# Tuning a nanobody against a Roseateles DUF2249 protein

The binder covers a surface formed by an acidic loop, a helix bearing two neighbouring phenylalanines and an aromatic-rich strand. This surface belongs to a DUF2249 domain-containing protein from Roseateles, and the binder is a 121-residue nanobody. All structures and binding effects here are computed predictions, not measurements.

Target sequence: MAELCLQGLDDCAAHERLLARFDALPLGHSLDLLAADDPQPLFFQLASARPGQFDWRYLEQGPTLWRVRLLRLAEAPPRPCQESCPCSLRGDR

Starting nanobody: QVQLVESGGGLVQAGDSLRLSCAASGLLSSFYPVGWFRQAPGREREFVASINNGGRTKYGTDSVKGRFAISRDNAKNTMYLQMNSLKPEDTAVYYCAAASLSAGRLGPIYWGQGTQVTVSS

Numbering runs sequentially along each chain, without an antibody scheme. Every change is made in the binder, and partner residues are marked as the target's. Each design is built on and compared with the incumbent, the best design so far.

## Pro33Val + Ile51Leu + Leu106Asn

Q: Pro33 in CDR1 rests on target Gln40 and Phe44, and Ile51 in CDR2 grazes Gln40. Leu106 in CDR3 lies against target Phe43, Trp56 and Tyr58, with a backbone hydrogen bond to Trp56. How do the replacements fare?

A: The modelled interaction gets weaker, so the start remains the incumbent. Val33 and Leu51 keep the old contacts. Asn106 keeps the backbone bond but loses target Tyr58, and a polar amide probably suits this aromatic patch poorly. New polar links from Ser50 and Lys58 to the target do not compensate.

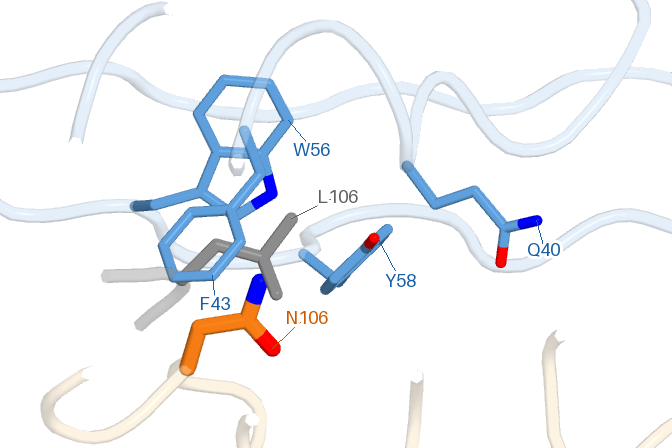
Leu106Asn beside target Gln40, Phe43, Trp56 and Tyr58, with the old side chain gray, the new one orange and the target's residues blue. Each close-up shows one of several predicted models, with close polar atoms joined by dashes; the text goes by what most predictions agree on, which may be fewer bonds.

## Ile51Asn + Gly104Ile + Arg105Tyr

Q: Ile51 brushes target Gln40. In CDR3, Gly104 hydrogen-bonds backbone to backbone with target Tyr58, while Arg105 forms a salt bridge with target Asp55 and lies against the like-charged Arg57. What follows?

A: The changes are predicted to diminish binding sharply, and no reliable pose emerges. Tyrosine cannot keep the salt bridge, and isoleucine may distort the backbone pairing.

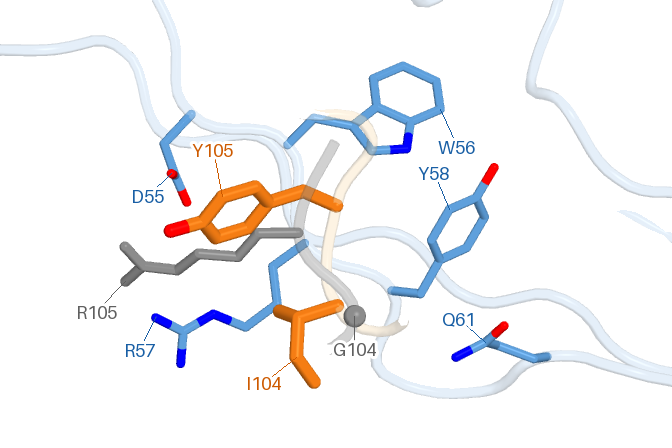
Arg105Tyr and Gly104Ile laid onto the incumbent's pose, near target Asp55, Arg57 and Tyr58.

## Asn52Lys + Ala99Met + Gly104Ile

Q: Asn52 in CDR2 hydrogen-bonds to target Asp38, Ala99 in CDR3 sits against target Phe43 and Phe44, and Gly104 pairs with the target strand. What do larger residues do?

A: This design underperforms badly in silico and cannot be placed with confidence. Methionine may crowd the phenylalanines, though Gly104Ile is again a suspect.

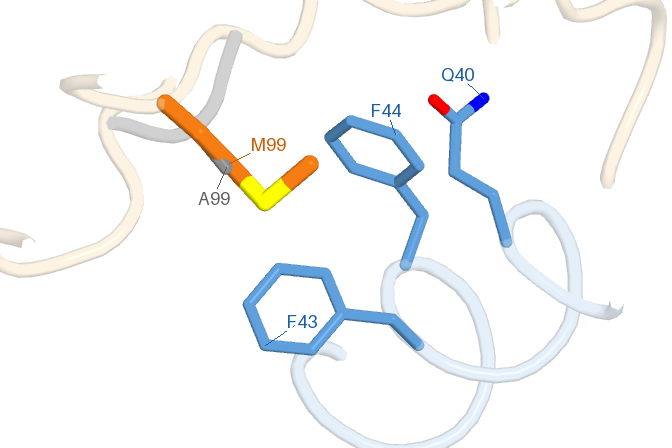
Ala99Met laid onto the incumbent's pose, near target Gln40, Phe43 and Phe44.

## Ser50Ala + Arg105Lys + Leu106Gly

Q: Ser50 in CDR2 skims target Gln40 and Pro41, Arg105 pairs with target Asp55, and Leu106 fills the aromatic patch. What is the effect of shortening them?

A: Affinity is expected to fall steeply, and the docking becomes uncertain. Lysine retains the charge, so the likelier cause is the loss of leucine's hydrophobic side chain.

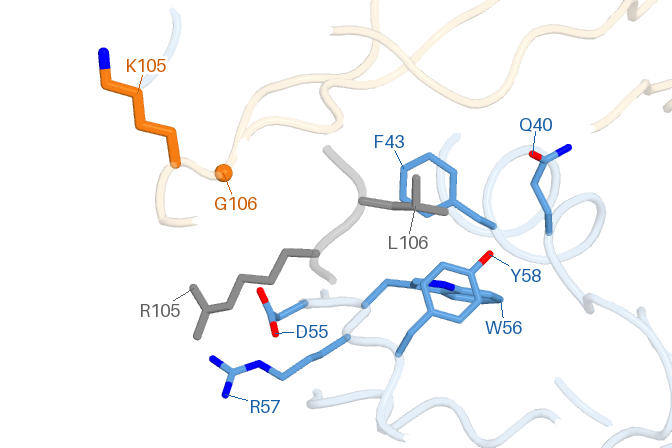
Leu106Gly and Arg105Lys laid onto the incumbent's pose, near target Phe43, Asp55, Trp56 and Tyr58.

## Gly35Ser + Asn53Leu + Ala98Val

Q: Gly35 in CDR1 and Ala98 in CDR3 only graze target Phe44, and Asn53 in CDR2 has no stable partner. How does added bulk fare?

A: It is predicted to be tolerated without gain, so the incumbent stays. The pose shifts, Ser35 settles against target Phe44 and framework Phe37 reaches target Ser48. Leu53 and Val98 make only glancing contact, which may explain why they fit.

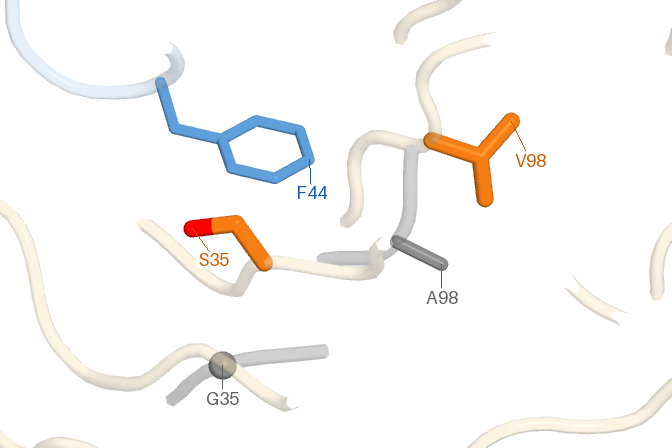
Gly35Ser and Ala98Val beside target Phe44.

## Lys58Arg + Ala99Phe + Arg105Trp

Q: Lys58 in CDR2 leans on target Pro41, Ala99 meets the target's phenylalanines, and Arg105 bridges to target Asp55. What happens?

A: The combination is predicted to be severely damaging, leaving no dependable pose. A ring at 99 may lack room, and tryptophan removes the charge facing target Asp55.

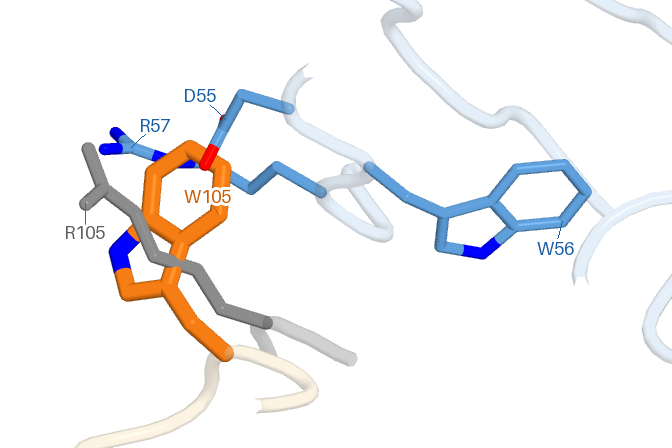
Arg105Trp laid onto the incumbent's pose, near target Asp55, Trp56 and Arg57.

## Ser50Gln + Leu101Glu + Ile109Thr

Q: Ser50 lies at the fringe of target Gln40 and Pro41. In CDR3, Leu101 touches target Tyr58, and Ile109 covers target Phe43, Phe44 and Ala47. How do these polar replacements perform?

A: They are expected to reduce affinity. In a shifted pose, Gln50 hydrogen-bonds to target Gln40, but Glu101 has no steady partner and Thr109 keeps only target Phe44. The lost hydrophobic contact seems to outweigh the new bond.

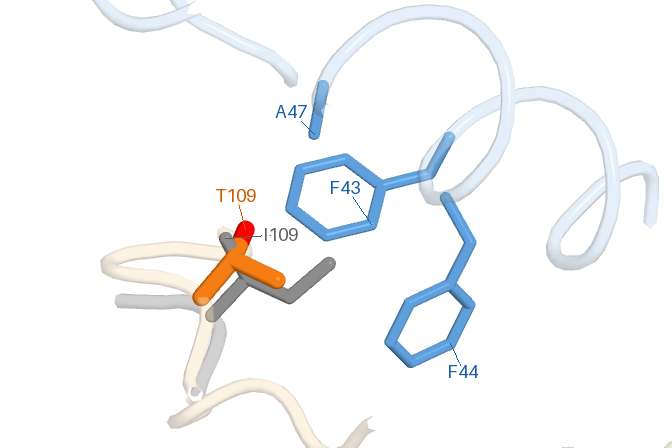
Ile109Thr near target Phe43, Phe44 and Ala47, with the old binder laid onto the new pose.

## Asn52His + Tyr59Leu + Gly104Pro

Q: Asn52 bonds to target Asp38, Tyr59 in CDR2 brushes target Asp11, and Gly104 pairs with the backbone of target Tyr58. What is the result?

A: The design underperforms in silico, and its placement is uncertain. Proline restricts the backbone and lacks an amide hydrogen, so it may upset the strand pairing.

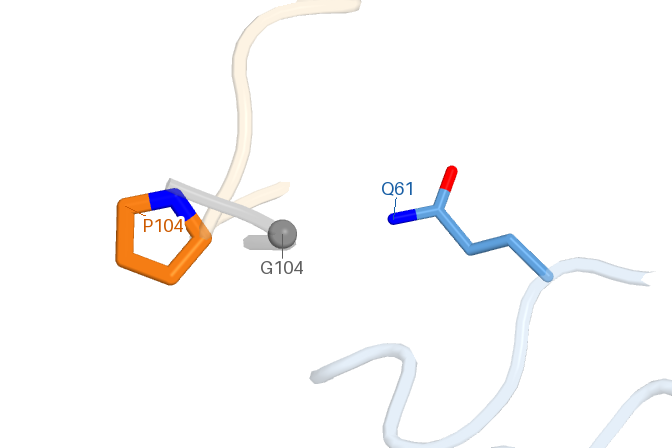
Gly104Pro laid onto the incumbent's pose, near target Gln61.

## Asn52Ile + Arg56Tyr + Leu101Ser

Q: Asn52 bonds to target Asp38, Arg56 in CDR2 forms a salt bridge with target Asp37, and Leu101 rests on target Tyr58. Which way does predicted binding move?

A: The modelled interaction weakens and the pose moves. Ile52 lies against target Asp38, Gln40 and Pro41 without the hydrogen bond, while Tyr56 and Ser101 lose steady contact. Any of these losses could contribute.

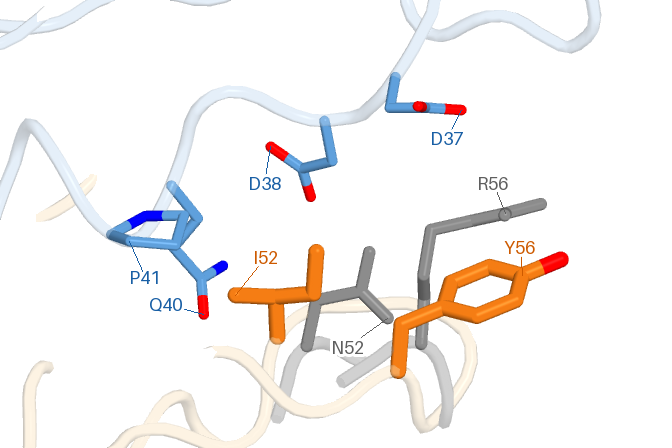
Asn52Ile and Arg56Tyr near target Asp37, Asp38, Gln40 and Pro41.

## Ser50Ala + Ile51Gly + Arg56Phe

Q: Ser50 and Ile51 lightly touch target Gln40, and Arg56 pairs with target Asp37. How does this set compare?

A: Predicted binding is about level, and the incumbent stays. Ala50 contacts target Pro41, Gly51 still grazes Gln40, and Phe56 lies against Asp37. The salt bridge from position 56 therefore looks dispensable.

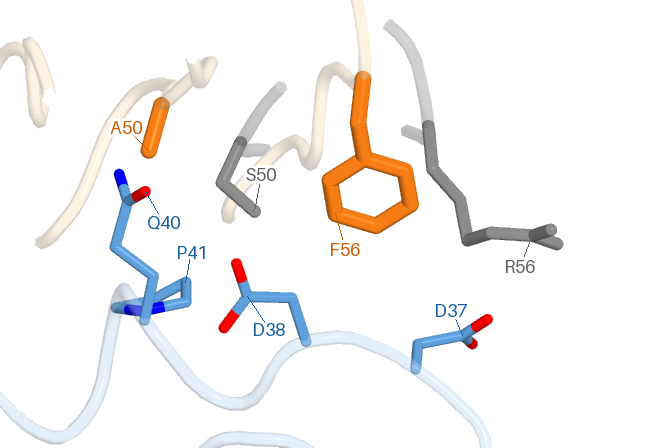
Arg56Phe and Ser50Ala near target Asp37, Asp38, Gln40 and Pro41.

## Ala99Asp + Gly104Asp + Gly107Arg

Q: Ala99 meets target Phe43 and Phe44, Gly104 pairs with target Tyr58, and Gly107 in CDR3 skims Phe43. What do charges do here?

A: They are predicted to diminish binding greatly, with no trustworthy pose. Burying charge against aromatic rings, especially at 99, probably costs hydration that nothing repays.

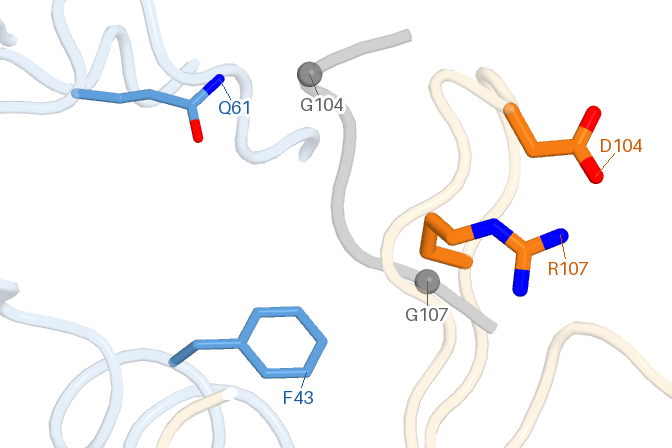
Gly104Asp and Gly107Arg laid onto the incumbent's pose, near target Phe43 and Gln61.

## Pro33Leu + Ser102Arg + Ile109Val

Q: Pro33 touches target Gln40 and Phe44, Ser102 in CDR3 has no stable partner, and Ile109 covers target Phe43, Phe44 and Ala47. What is the outcome?

A: The changes are predicted to boost binding, and all three carry forward in a new incumbent. In a shifted pose, Leu33 also reaches target Phe43. Val109 keeps both phenylalanines, and Arg102 finds no steady partner. Ser50 gains contact with target Phe44 and a hydrogen bond to Gln40, which also bonds to Arg56 through a backbone group. Fuller coverage of the helix is a plausible cause, though no change is tested alone.

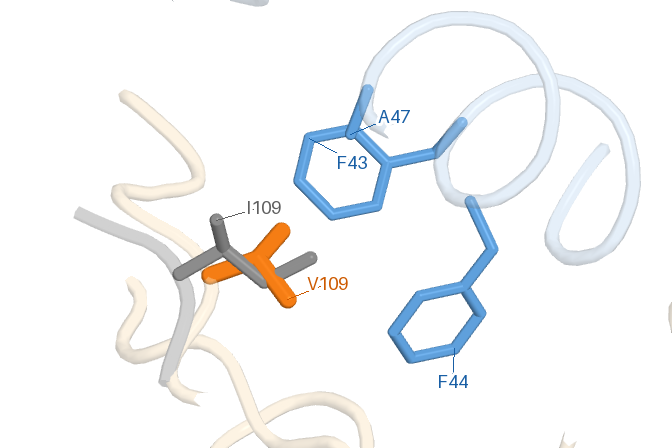
Ile109Val near target Phe43, Phe44 and Ala47, with the old binder laid onto the new pose.

## Tyr32Gly + Leu33Ile + Gly35Arg

Q: In CDR1, Tyr32 now hydrogen-bonds to target Asp38 and rests on target Tyr58. Leu33 spans target Gln40, Phe43 and Phe44, and Gly35 grazes Phe44. How does the reworked loop fare?

A: The modelled interaction gets much weaker, and no pose is convincing. Glycine removes both of tyrosine's roles, and arginine may be too large and charged beside target Phe44.

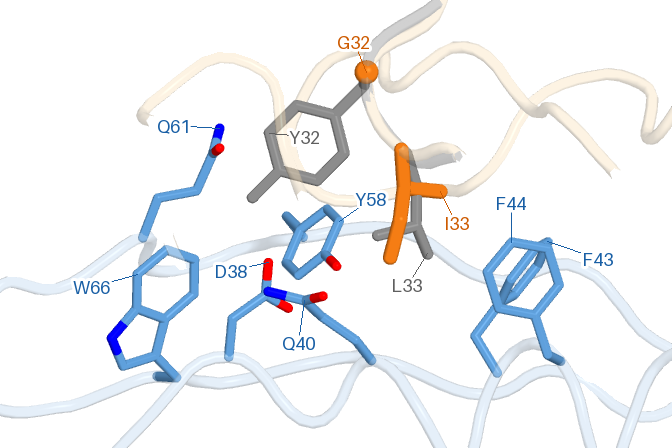
Leu33Ile and Tyr32Gly laid onto the incumbent's pose, near target Asp38, Gln40, Phe43, Phe44 and Tyr58.

## Asn52Ser + Arg56Thr + Ala103Gly

Q: Asn52 bonds to target Asp38. Arg56 bridges to target Asp37, touches Trp66 and has the backbone bond with Gln40. Ala103 in CDR3 brushes target Arg57. What does trimming them do?

A: It is predicted to be tolerated, with no advantage, so it is not carried forward. Ser52 only skims target Gln40, Gly103 loses contact, and Thr56 keeps just the backbone bond. The lost side-chain contacts appear to contribute little.

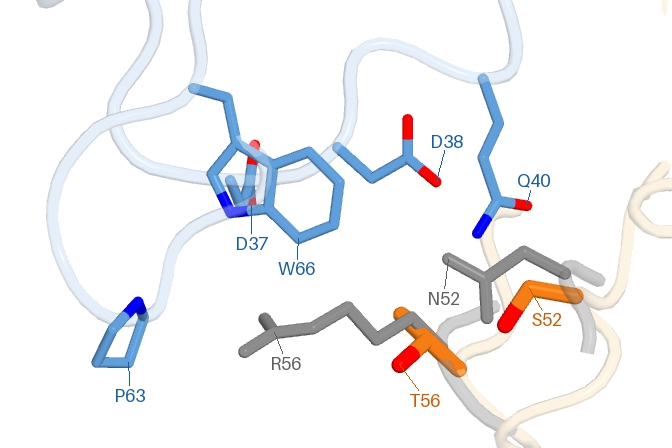
Arg56Thr and Asn52Ser near target Asp37, Asp38, Gln40 and Trp66.

## Arg56Tyr + Lys58Asp + Ala99Phe

Q: Arg56 and Lys58 both form salt bridges with target Asp37, and Lys58 also lies along Gln40 and Pro41. Ala99 touches target Phe43. How do the substitutes compare?

A: They underperform by a wide margin in silico, without a reliable pose. Both bridges are removed, Asp58 probably repels target Asp37, and Phe99 may again be too bulky.

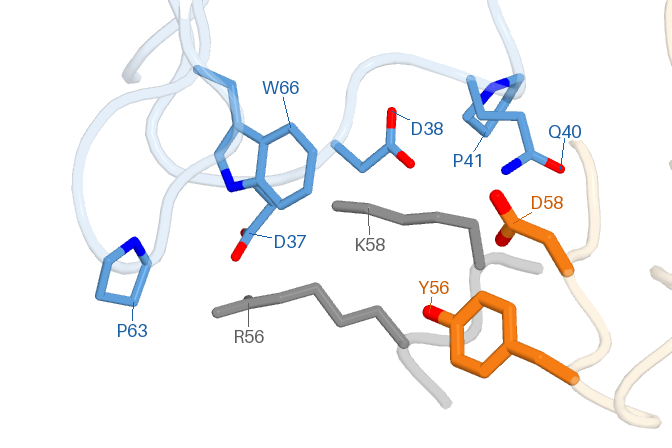
Lys58Asp and Arg56Tyr near target Asp37, Asp38, Gln40 and Pro41.

## Tyr32Arg + Leu106Met + Val109Phe

Q: Tyr32 links target Asp38 and Tyr58, Leu106 occupies the aromatic patch, and Val109 meets target Phe43 and Phe44. What happens?

A: The changes are expected to reduce affinity substantially. Met106 preserves leucine's contacts and Phe109 adds target Ala47, but Arg32 touches only target Gln40. The pose shifts, Leu33 loses target Phe43, and Ser50 and Asn52 lose their hydrogen bonds. Removing tyrosine or enlarging residue 109 may unseat the binder.

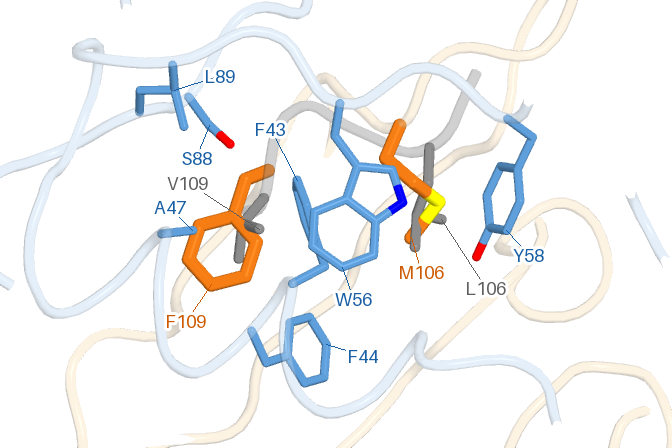
Leu106Met and Val109Phe near target Phe43, Phe44, Ala47, Trp56 and Tyr58, with the old binder laid onto the new pose.

## Ser50Asn + Ala103Val + Leu106Ile

Q: Ser50 bonds to target Gln40 and touches Phe44, Ala103 grazes target Arg57, and Leu106 contacts target Phe43, Trp56 and Tyr58. What do these conservative changes do?

A: They are predicted to be highly damaging, and the placement becomes unreliable. Side chains that branch next to the backbone, as Val103 and Ile106 do, may fit this loop poorly, but the cause is unresolved.

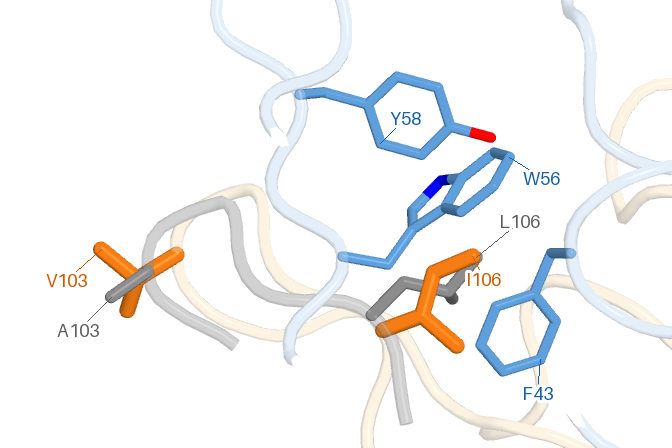
Leu106Ile and Ala103Val near target Phe43, Trp56 and Tyr58.

## Phe31Ile + Arg56Ser + Thr57Ala

Q: Phe31 in CDR1 has no stable partner, Arg56 engages target Asp37, Gln40 and Trp66, and Thr57 in CDR2 brushes Gln40. How do smaller residues fare?

A: This design outperforms the incumbent in silico and replaces it. Ser56 keeps only the backbone bond with target Gln40, while Ile31 and Ala57 make no steady contact. The contacts do not explain the gain.

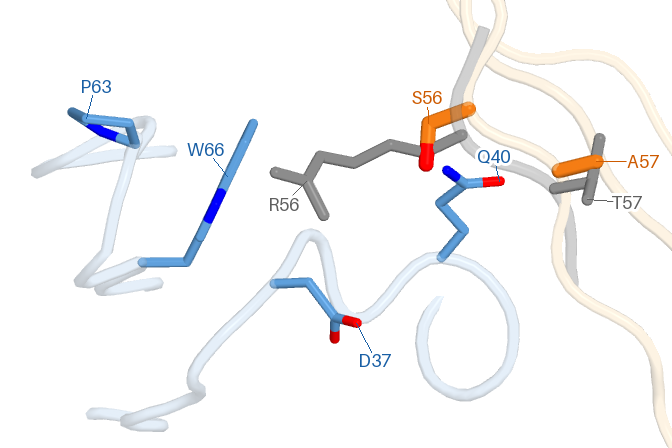
Arg56Ser and Thr57Ala near target Asp37, Gln40, Pro63 and Trp66.

## What the target wants from a binder

The best design carries Phe31Ile + Pro33Leu + Arg56Ser + Thr57Ala + Ser102Arg + Ile109Val. It is predicted to bind far better than the start, with moderate confidence in its interface.

Final nanobody: QVQLVESGGGLVQAGDSLRLSCAASGLLSSIYLVGWFRQAPGREREFVASINNGGSAKYGTDSVKGRFAISRDNAKNTMYLQMNSLKPEDTAVYYCAAASLRAGRLGPVYWGQGTQVTVSS

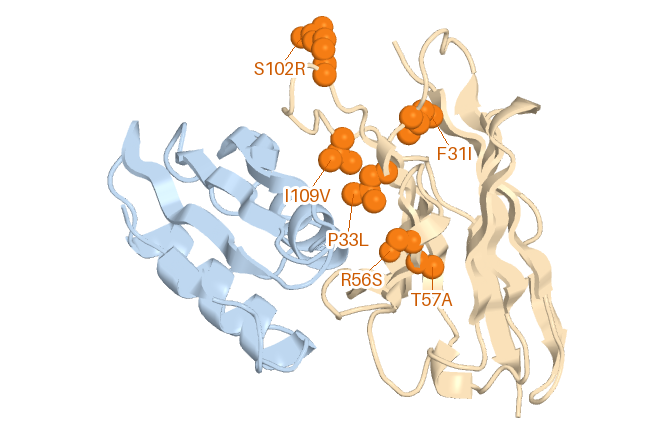
The final complex, with the target pale blue, the binder pale orange and the side chains that differ from the start as orange spheres.

Because changes come in groups, preferences at single positions are inferences. The predictions favor a close hydrophobic fit over the target helix around Phe43 and Phe44. The binder supplies it with Leu33, Val109 and small alanines at 97 and 99, flanked by framework Phe37, Phe47 and Trp111.

Along the target strand, they favor keeping Gly104 and Leu106 for backbone pairing, Leu101 and Leu106 for aromatic contact, and Arg105 opposite target Asp55. Near the acidic loop, the favored arrangement has the binder's Tyr32 bonded to target Asp38, Ser50 to target Gln40 and Lys58 to target Asp37. Binder positions 52 and 56 are more forgiving, and 56 needs no positive charge.

The predictions argue against bulk or charge at binder position 99, an acid at 58, polar residues in place of the CDR3 hydrophobes, and replacing Tyr32 or any of Gly104, Arg105 and Leu106.